Biochemist: The target is a tetratricopeptide repeat-containing protein from Pseudodonghicola: MAVFVHPFRVVQNTTAGKFIRELAQCRDFPVAEAAYTRAVALYPGDVITLQNGGKLLKRSDAPQRGTNR

The starting nanobody, numbered sequentially along its chain, is: QVQLVESGGGLVQAGGSLRLSCAASGSTSSIIVMGWYRQAPGKERELVAAINETGTRTYYADSVKGRFTISRDNAKNTVYLQMNSLKPEDTAVYYCAAISSRDFDWYWGQGTQVTVSS

A model of the two together, with the target as the first chain:
């Protein structure tokens, strides 16, 4: 059985971080990054994640760090 | 890289309206989303509204739907938040924010105070 590996995944999550759907599976990082960039623009209130396998590479929501803490 | 400057905050009575503006300068062609966050004393910062670079997609928090409208003027690199039917609960510092596709970092304005009195 052949296993096709597409380790880069772009996932759409709600503002609260609940899974909605997987938007893309990509073999190559530059393709995945382009898909991530477009997804962020298409779903501006959602949390878009870019993952390599189980490793989170990017997320589109603002950091939770306060500006003056 | 990107500088954001808010204006339009102030004191208003409940039921009133305000319009916030956020002018972007610098590397503005890389901005993919702009939006507004707010932070009230003792609370976490929350996303209020967001708009993509083409103005074709928007987001509103449930607490502001039907009352607030986000829009953009691409010729001026400016985003607006029209706030109608204001409530004391809307009292907060409002921050303009943008995410850049160049570095995927968030950029923030200095904030503008909105105070809604009853």

Structural biologist: All structures and binding effects here are computed rather than measured, and they may be mistaken.

Biochemist: How would you classify the predicted effect of I99K with D105L: enhancing, neutral or detrimental?

Structural biologist: Enhancing, so this mutant becomes the reference. In CDR3, Lys99 rests against the target's Ser60, which isoleucine only grazed. Position 105 makes no lasting contact either way. The binder's Arg45 gains a hydrogen bond to the target's Pro63 backbone, while its Phe104 loses Thr37 and its Trp106 loses Pro63. Neither replacement can take sole credit.

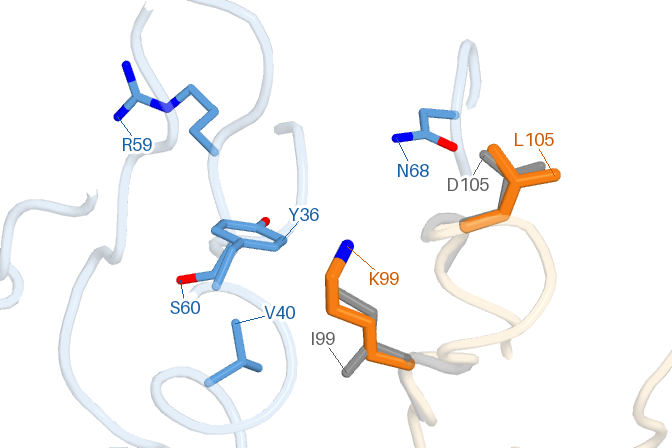
I99K and D105L near the target's Val40 and Ser60, with old side chains gray, new ones orange and target residues blue. Only one of the repeated predictions is pictured each time, with dashes for its possible hydrogen bonds; a bond that most other predictions lack is treated as absent in the text.

Biochemist: Is the nanobody predicted to bind better with A50L?

Structural biologist: Yes, better, and we keep it. Both side chains at this CDR2 position touch the target's Pro44, but the larger leucine probably covers more of that nonpolar ring.

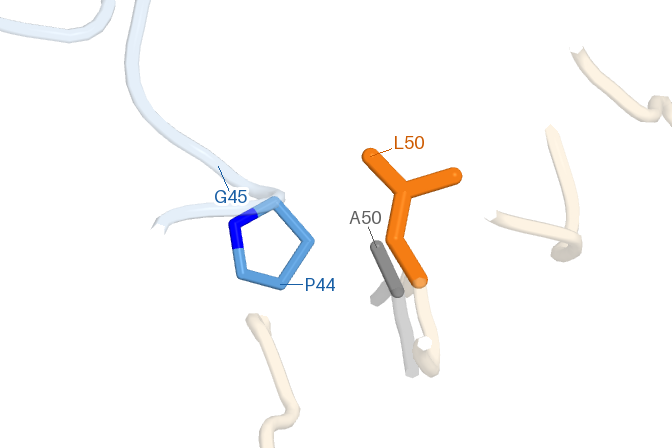
A50L beside the target's Pro44 and Gly45.

Biochemist: Quick check on L50I, K99E and S101N: predicted gain, loss or wash?

Structural biologist: A large loss, with no reliable docking. The replacements alter the contact with the target's Pro44, reverse the charge beside its Ser60 and enlarge a CDR3 residue that skims its Thr37. Their effects can't be separated.

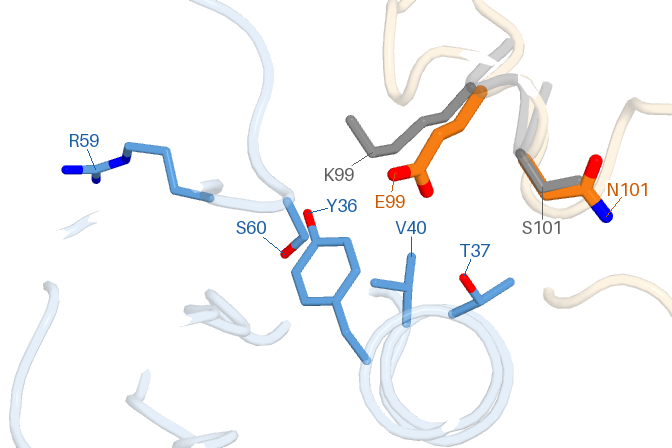
K99E and S101N laid onto the reference pose, near the target's Thr37 and Ser60.

Biochemist: How would L50T with W106Y change engagement with the target?

Structural biologist: Predicted engagement weakens sharply, and the mutant's placement is uncertain. In the reference, CDR3's Trp106 hydrogen-bonds to the target's Ser60 and Asp61 backbone and lies against Asp61 and Ala62. Tyrosine may not reproduce that fit, and threonine offers Pro44 less nonpolar surface than leucine.

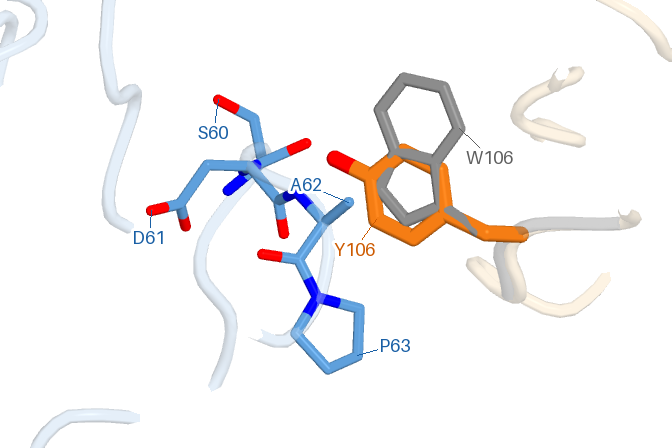
W106Y laid onto the reference pose, by the target's Ser60 through Pro63.

Biochemist: Is predicted binding diminished with V33Q, Y59F and K99S?

Structural biologist: Yes, diminished. Gln33 in CDR1 keeps valine's contact with the target's Val40 but loses Pro44, and the short Ser99 no longer holds Ser60. Phe59 in CDR2 adds Pro44 to tyrosine's contact with Gly45, apparently without compensating.

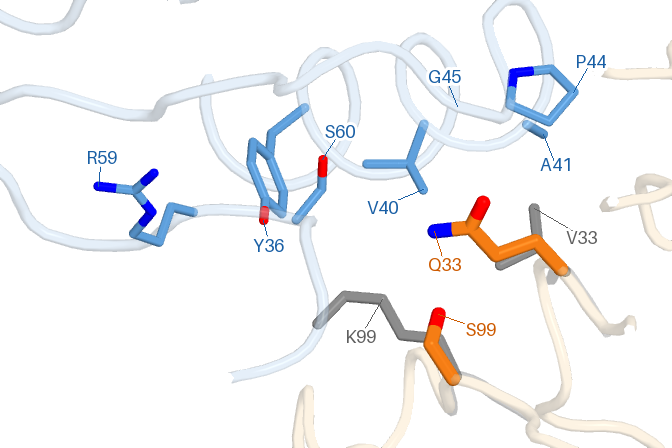
V33Q and K99S near the target's Val40, Pro44 and Ser60.

Biochemist: Where do the predictions put I32R, R57S and W106L: enhancing, neutral or detrimental?

Structural biologist: Strongly detrimental, with no dependable complex. Ile32 in CDR1 normally sits on the target's helical Thr37 and Val40, an unlikely home for a charge. Arg57 in CDR2 hydrogen-bonds to the target's Leu42 backbone and lies along Leu42 and Pro44, probably beyond serine's reach. Leu106 lacks tryptophan's ring and its hydrogen-bond donor. Any of these could matter.

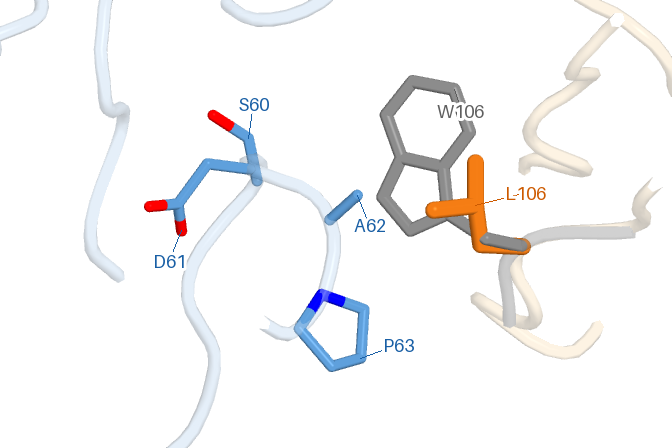
W106L laid onto the reference pose, by the target's Ser60 through Pro63.

Biochemist: Should we expect better binding with N52R and S101D?

Structural biologist: No, far worse is predicted, without a trustworthy pose. Asn52 in CDR2 nestles against the target's Ala41 and hydrogen-bonds to its backbone. Arginine may be too long there, though the new charge at binder position 101 could also contribute.

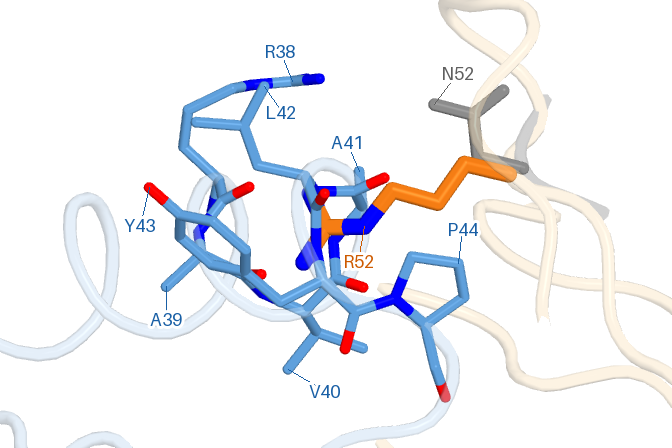
N52R laid onto the reference pose, near the target's Ala41 and Leu42.

Biochemist: And E53D: gain, loss or wash?

Structural biologist: A predicted wash, so the reference stands. The shorter acid in CDR2 still forms a salt bridge with the target's Arg38.

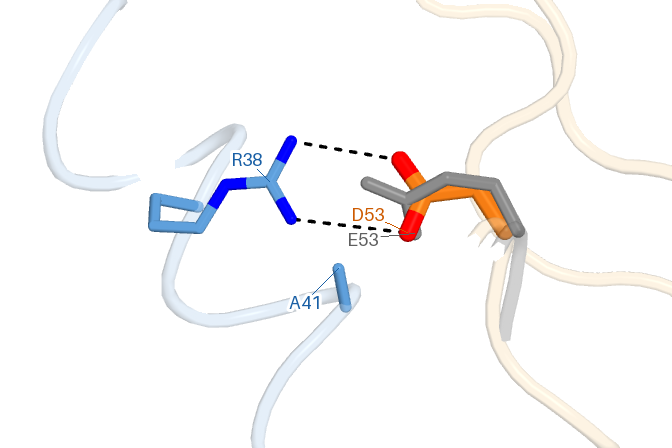
E53D with the target's Arg38 and Ala41.

Biochemist: What would E53W, K99I and F104Y do to engagement?

Structural biologist: They weaken it greatly in the prediction, and the nanobody shifts. Trp53 gives up the salt bridge with the target's Arg38, Ile99 only brushes Val40 and Ser60, and the binder's Arg45 loses its bond to Pro63. Tyr104 in CDR3 keeps phenylalanine's contacts and adds a hydrogen bond to the target's Thr37, but that doesn't rescue the combination.

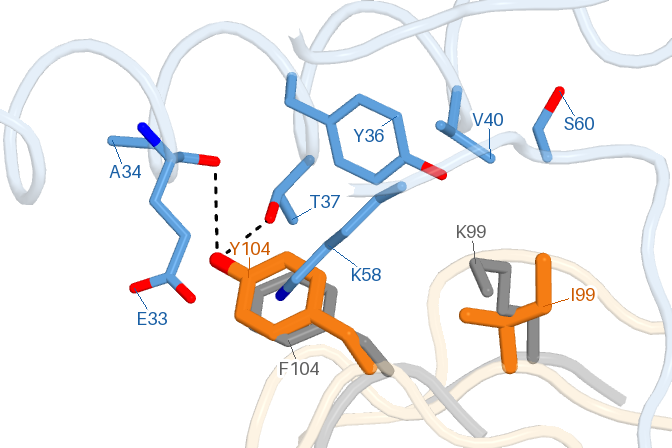
F104Y and K99I near the target's Tyr36, Thr37, Lys58 and Ser60.

Biochemist: Does computed binding diminish with E53D, K99L and F104N?

Structural biologist: No, it is enhanced, and this mutant is the new reference. Asn104 drops phenylalanine's contact with the target's Glu33, stays against Tyr36 and Lys58, and hydrogen-bonds to Tyr36 and the Arg59 backbone. Leu99 retains the Ser60 contact, so that needs no charge, and Asp53 retains the salt bridge. Since E53D alone was neutral, I infer that the gain comes from one or both CDR3 replacements.

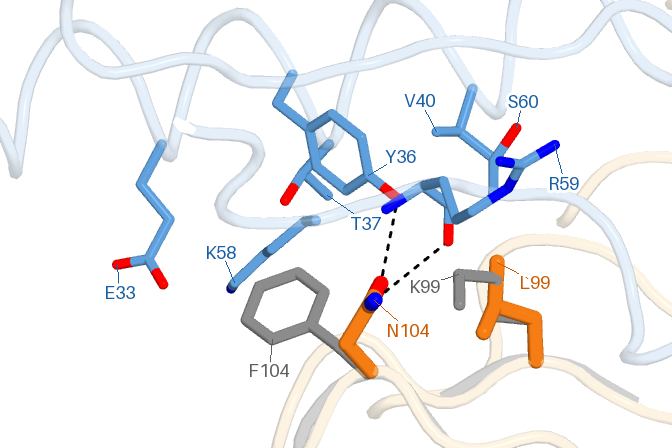
F104N and K99L near the target's Tyr36, Lys58, Arg59 and Ser60.

Biochemist: Classify R57Y, L99P and S101T for predicted affinity.

Structural biologist: Highly detrimental, and no convincing arrangement emerges. Tyrosine may miss arginine's bond to the target's Leu42 backbone, while proline could distort CDR3 near Ser60. Thr101 looks milder, but its effect isn't isolated.

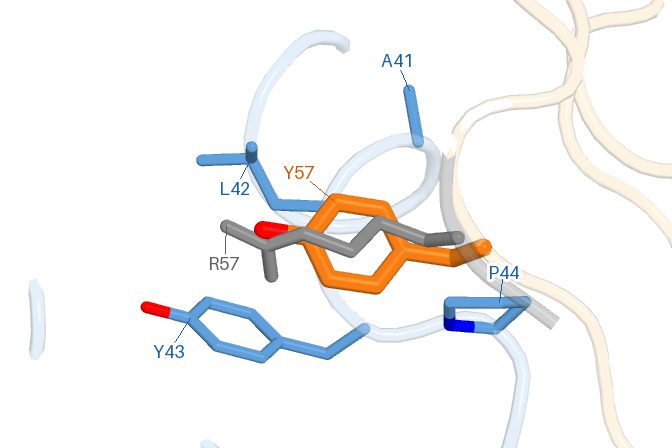
R57Y beside the target's Leu42 and Pro44.

Biochemist: Does the nanobody bind better with I32F?

Structural biologist: No, it is predicted to bind far worse. Phenylalanine still touches the target's Thr37 and Val40, but the binder's Asp53 loses its salt bridge with Arg38. The ring may be too bulky to sit against this helix without disturbing its neighbours.

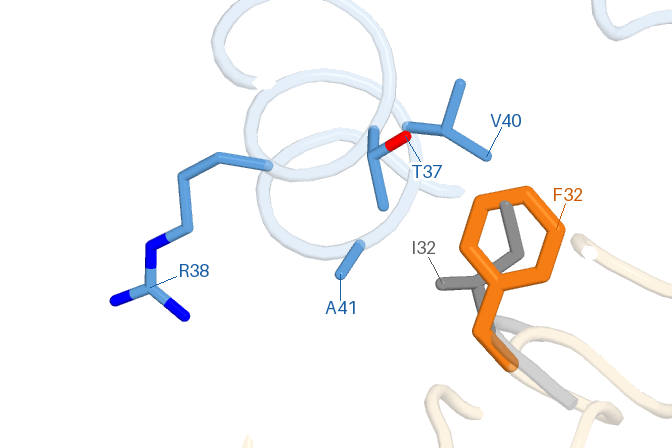
I32F against the target's Thr37 and Val40, with Arg38 nearby.

Biochemist: Gain, loss or wash for W106K?

Structural biologist: A large predicted loss. Lysine forfeits the hydrogen bonds to the target's Ser60 and Asp61 backbone and only skims that loop. The nanobody moves, and its Tyr37, Arg45 and Asn104 lose contacts with the target's Ala62, Pro63 and Tyr36, respectively. Its Val33 picks up Pro44 and its Leu105 picks up Arg65, to little avail. This single replacement suggests that the rigid indole anchors the pose.

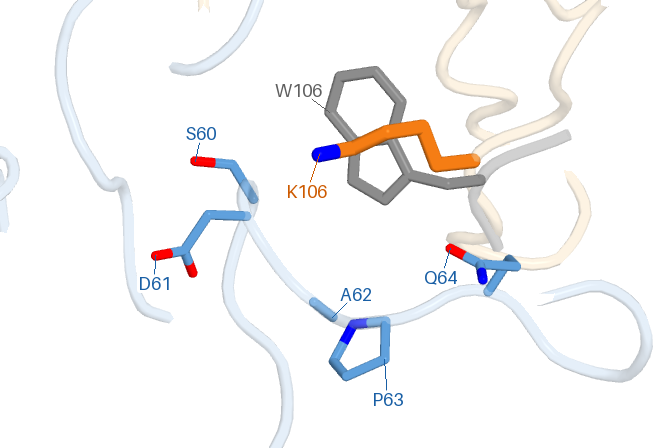
W106K beside the target's Ser60 through Gln64.

Biochemist: How does engagement respond to V33I, D53I and Y59S?

Structural biologist: It is predicted to weaken markedly. Ile33 reaches the target's Pro44 as well as Val40, but Ile53 cannot pair with Arg38, and Ser59 keeps Pro44 while losing Gly45. The binder's Asn104 also stops packing against Tyr36. No single culprit stands out.

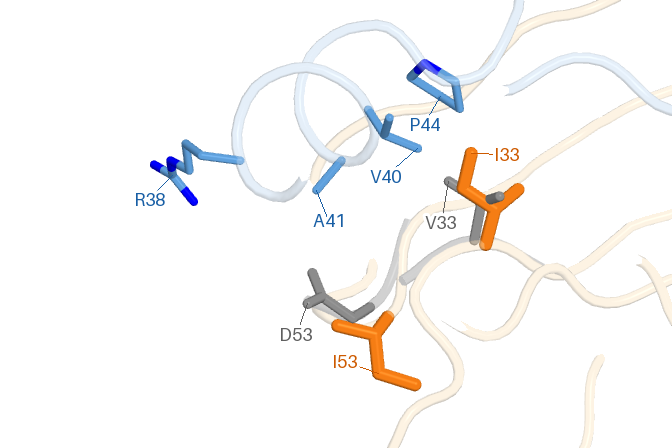
V33I and D53I near the target's Arg38, Val40 and Pro44.

Biochemist: Is binding diminished in the D53N mutant?

Structural biologist: No, predicted binding is about the same, and we stay with aspartate. Asparagine loses the salt bridge to the target's Arg38 and merely grazes Ala41. The bridge therefore seems dispensable, perhaps because water competes for the charges, and its loss alone is unlikely to explain the earlier setbacks.

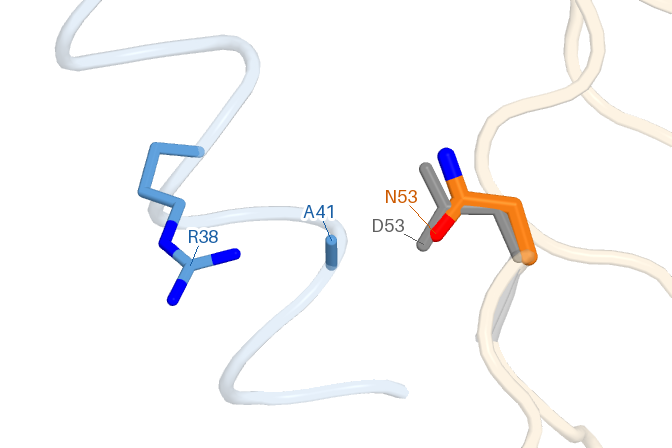
D53N with the target's Arg38 and Ala41.

Biochemist: Is D53H with N104Q enhancing, neutral or detrimental?

Structural biologist: Detrimental, by prediction. His53 loses the salt bridge and just brushes the target's Ala41, much as asparagine did. Gln104 keeps Lys58 but loses its hold on Tyr36 and the Arg59 backbone. I suspect the extra methylene misplaces the amide, though histidine may contribute.

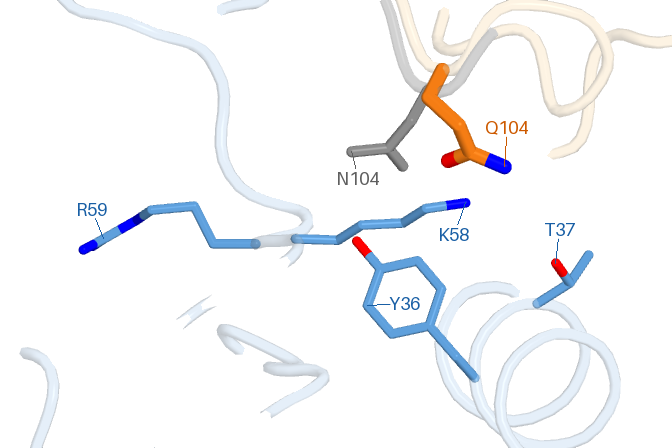
N104Q near the target's Tyr36, Lys58 and Arg59.

Biochemist: Is binding better with V33L, R57V and N104Q?

Structural biologist: No, the prediction is much worse. Leu33 trades the target's Val40 for Pro44. Val57 still touches Leu42 and Pro44, but its side chain cannot hydrogen-bond to the backbone. Gln104 makes only glancing contacts, and the binder's Leu99 leaves Ser60. The damage may well be shared.

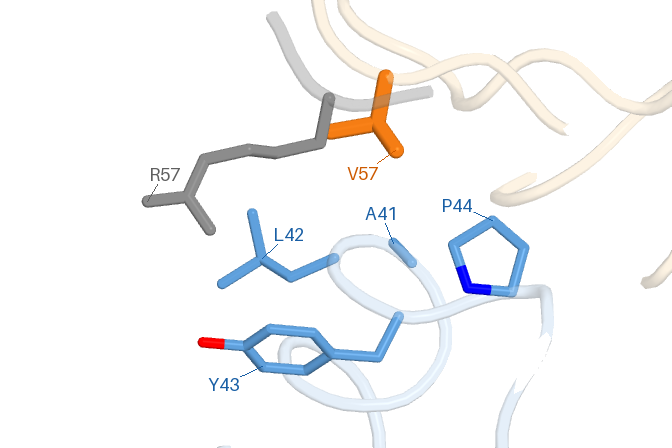
R57V beside the target's Leu42 and Pro44.

Biochemist: What about L50N: gain, loss or wash?

Structural biologist: A large computed loss, even though asparagine stays on the target's Pro44 and adds a hydrogen bond to its backbone. The binder's Val33 gains Pro44, but its Tyr59 loses that contact and its Asn104 stops packing against Tyr36. The new bond probably can't repay the cost of stripping water from an amide and giving up leucine's nonpolar surface.

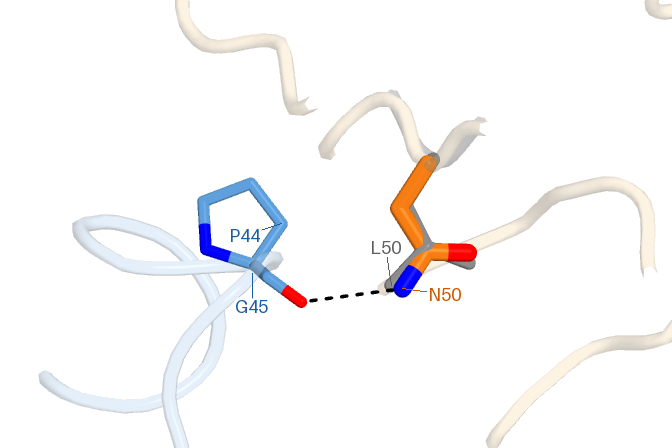
L50N beside the target's Pro44 and Gly45.

Biochemist: Which design comes out best overall?

Structural biologist: The one carrying A50L, E53D, I99L, F104N and D105L. It is predicted to bind far better than the start, with a confidently modelled interface.

Its sequence is: QVQLVESGGGLVQAGGSLRLSCAASGSTSSIIVMGWYRQAPGKERELVALINDTGTRTYYADSVKGRFTISRDNAKNTVYLQMNSLKPEDTAVYYCAALSSRDNLWYWGQGTQVTVSS

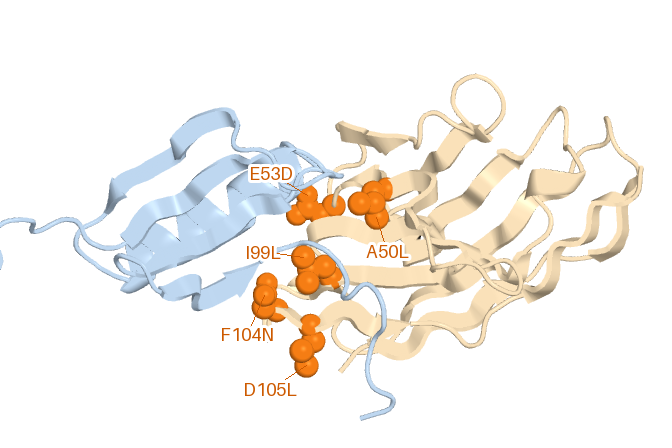
The final complex, with the target pale blue, the binder pale orange and side chains that differ from the start as orange spheres.

Biochemist: So what does this target want from a binder?

Structural biologist: The predictions favor close-fitting nonpolar contacts alongside well-placed hydrogen bonds, mostly to the target's backbone. Single replacements give the clearest evidence: tryptophan at binder position 106 for the target's Ser60 to Ala62 loop, leucine at 50 for Pro44, and isoleucine at 32 for Thr37 and Val40.

Combined replacements suggest, less firmly, a short amide at binder position 104 for the target's Tyr36 and Arg59, Asn52 for Ala41, and Arg57 for Leu42. They also favor keeping Val33 on Val40, Tyr59 on Pro44 and Gly45, and leucine or lysine at 99 against Ser60. The binder's framework residues Tyr37, Arg45 and Trp108 support the target's Ala62 and Pro63. Binder position 53 accepts glutamate, aspartate or asparagine.

The predictions argue against an aromatic ring at binder position 32, a polar side chain at 50 and giving up Trp106. An added hydrogen bond is no guarantee of improvement when the surrounding packing suffers.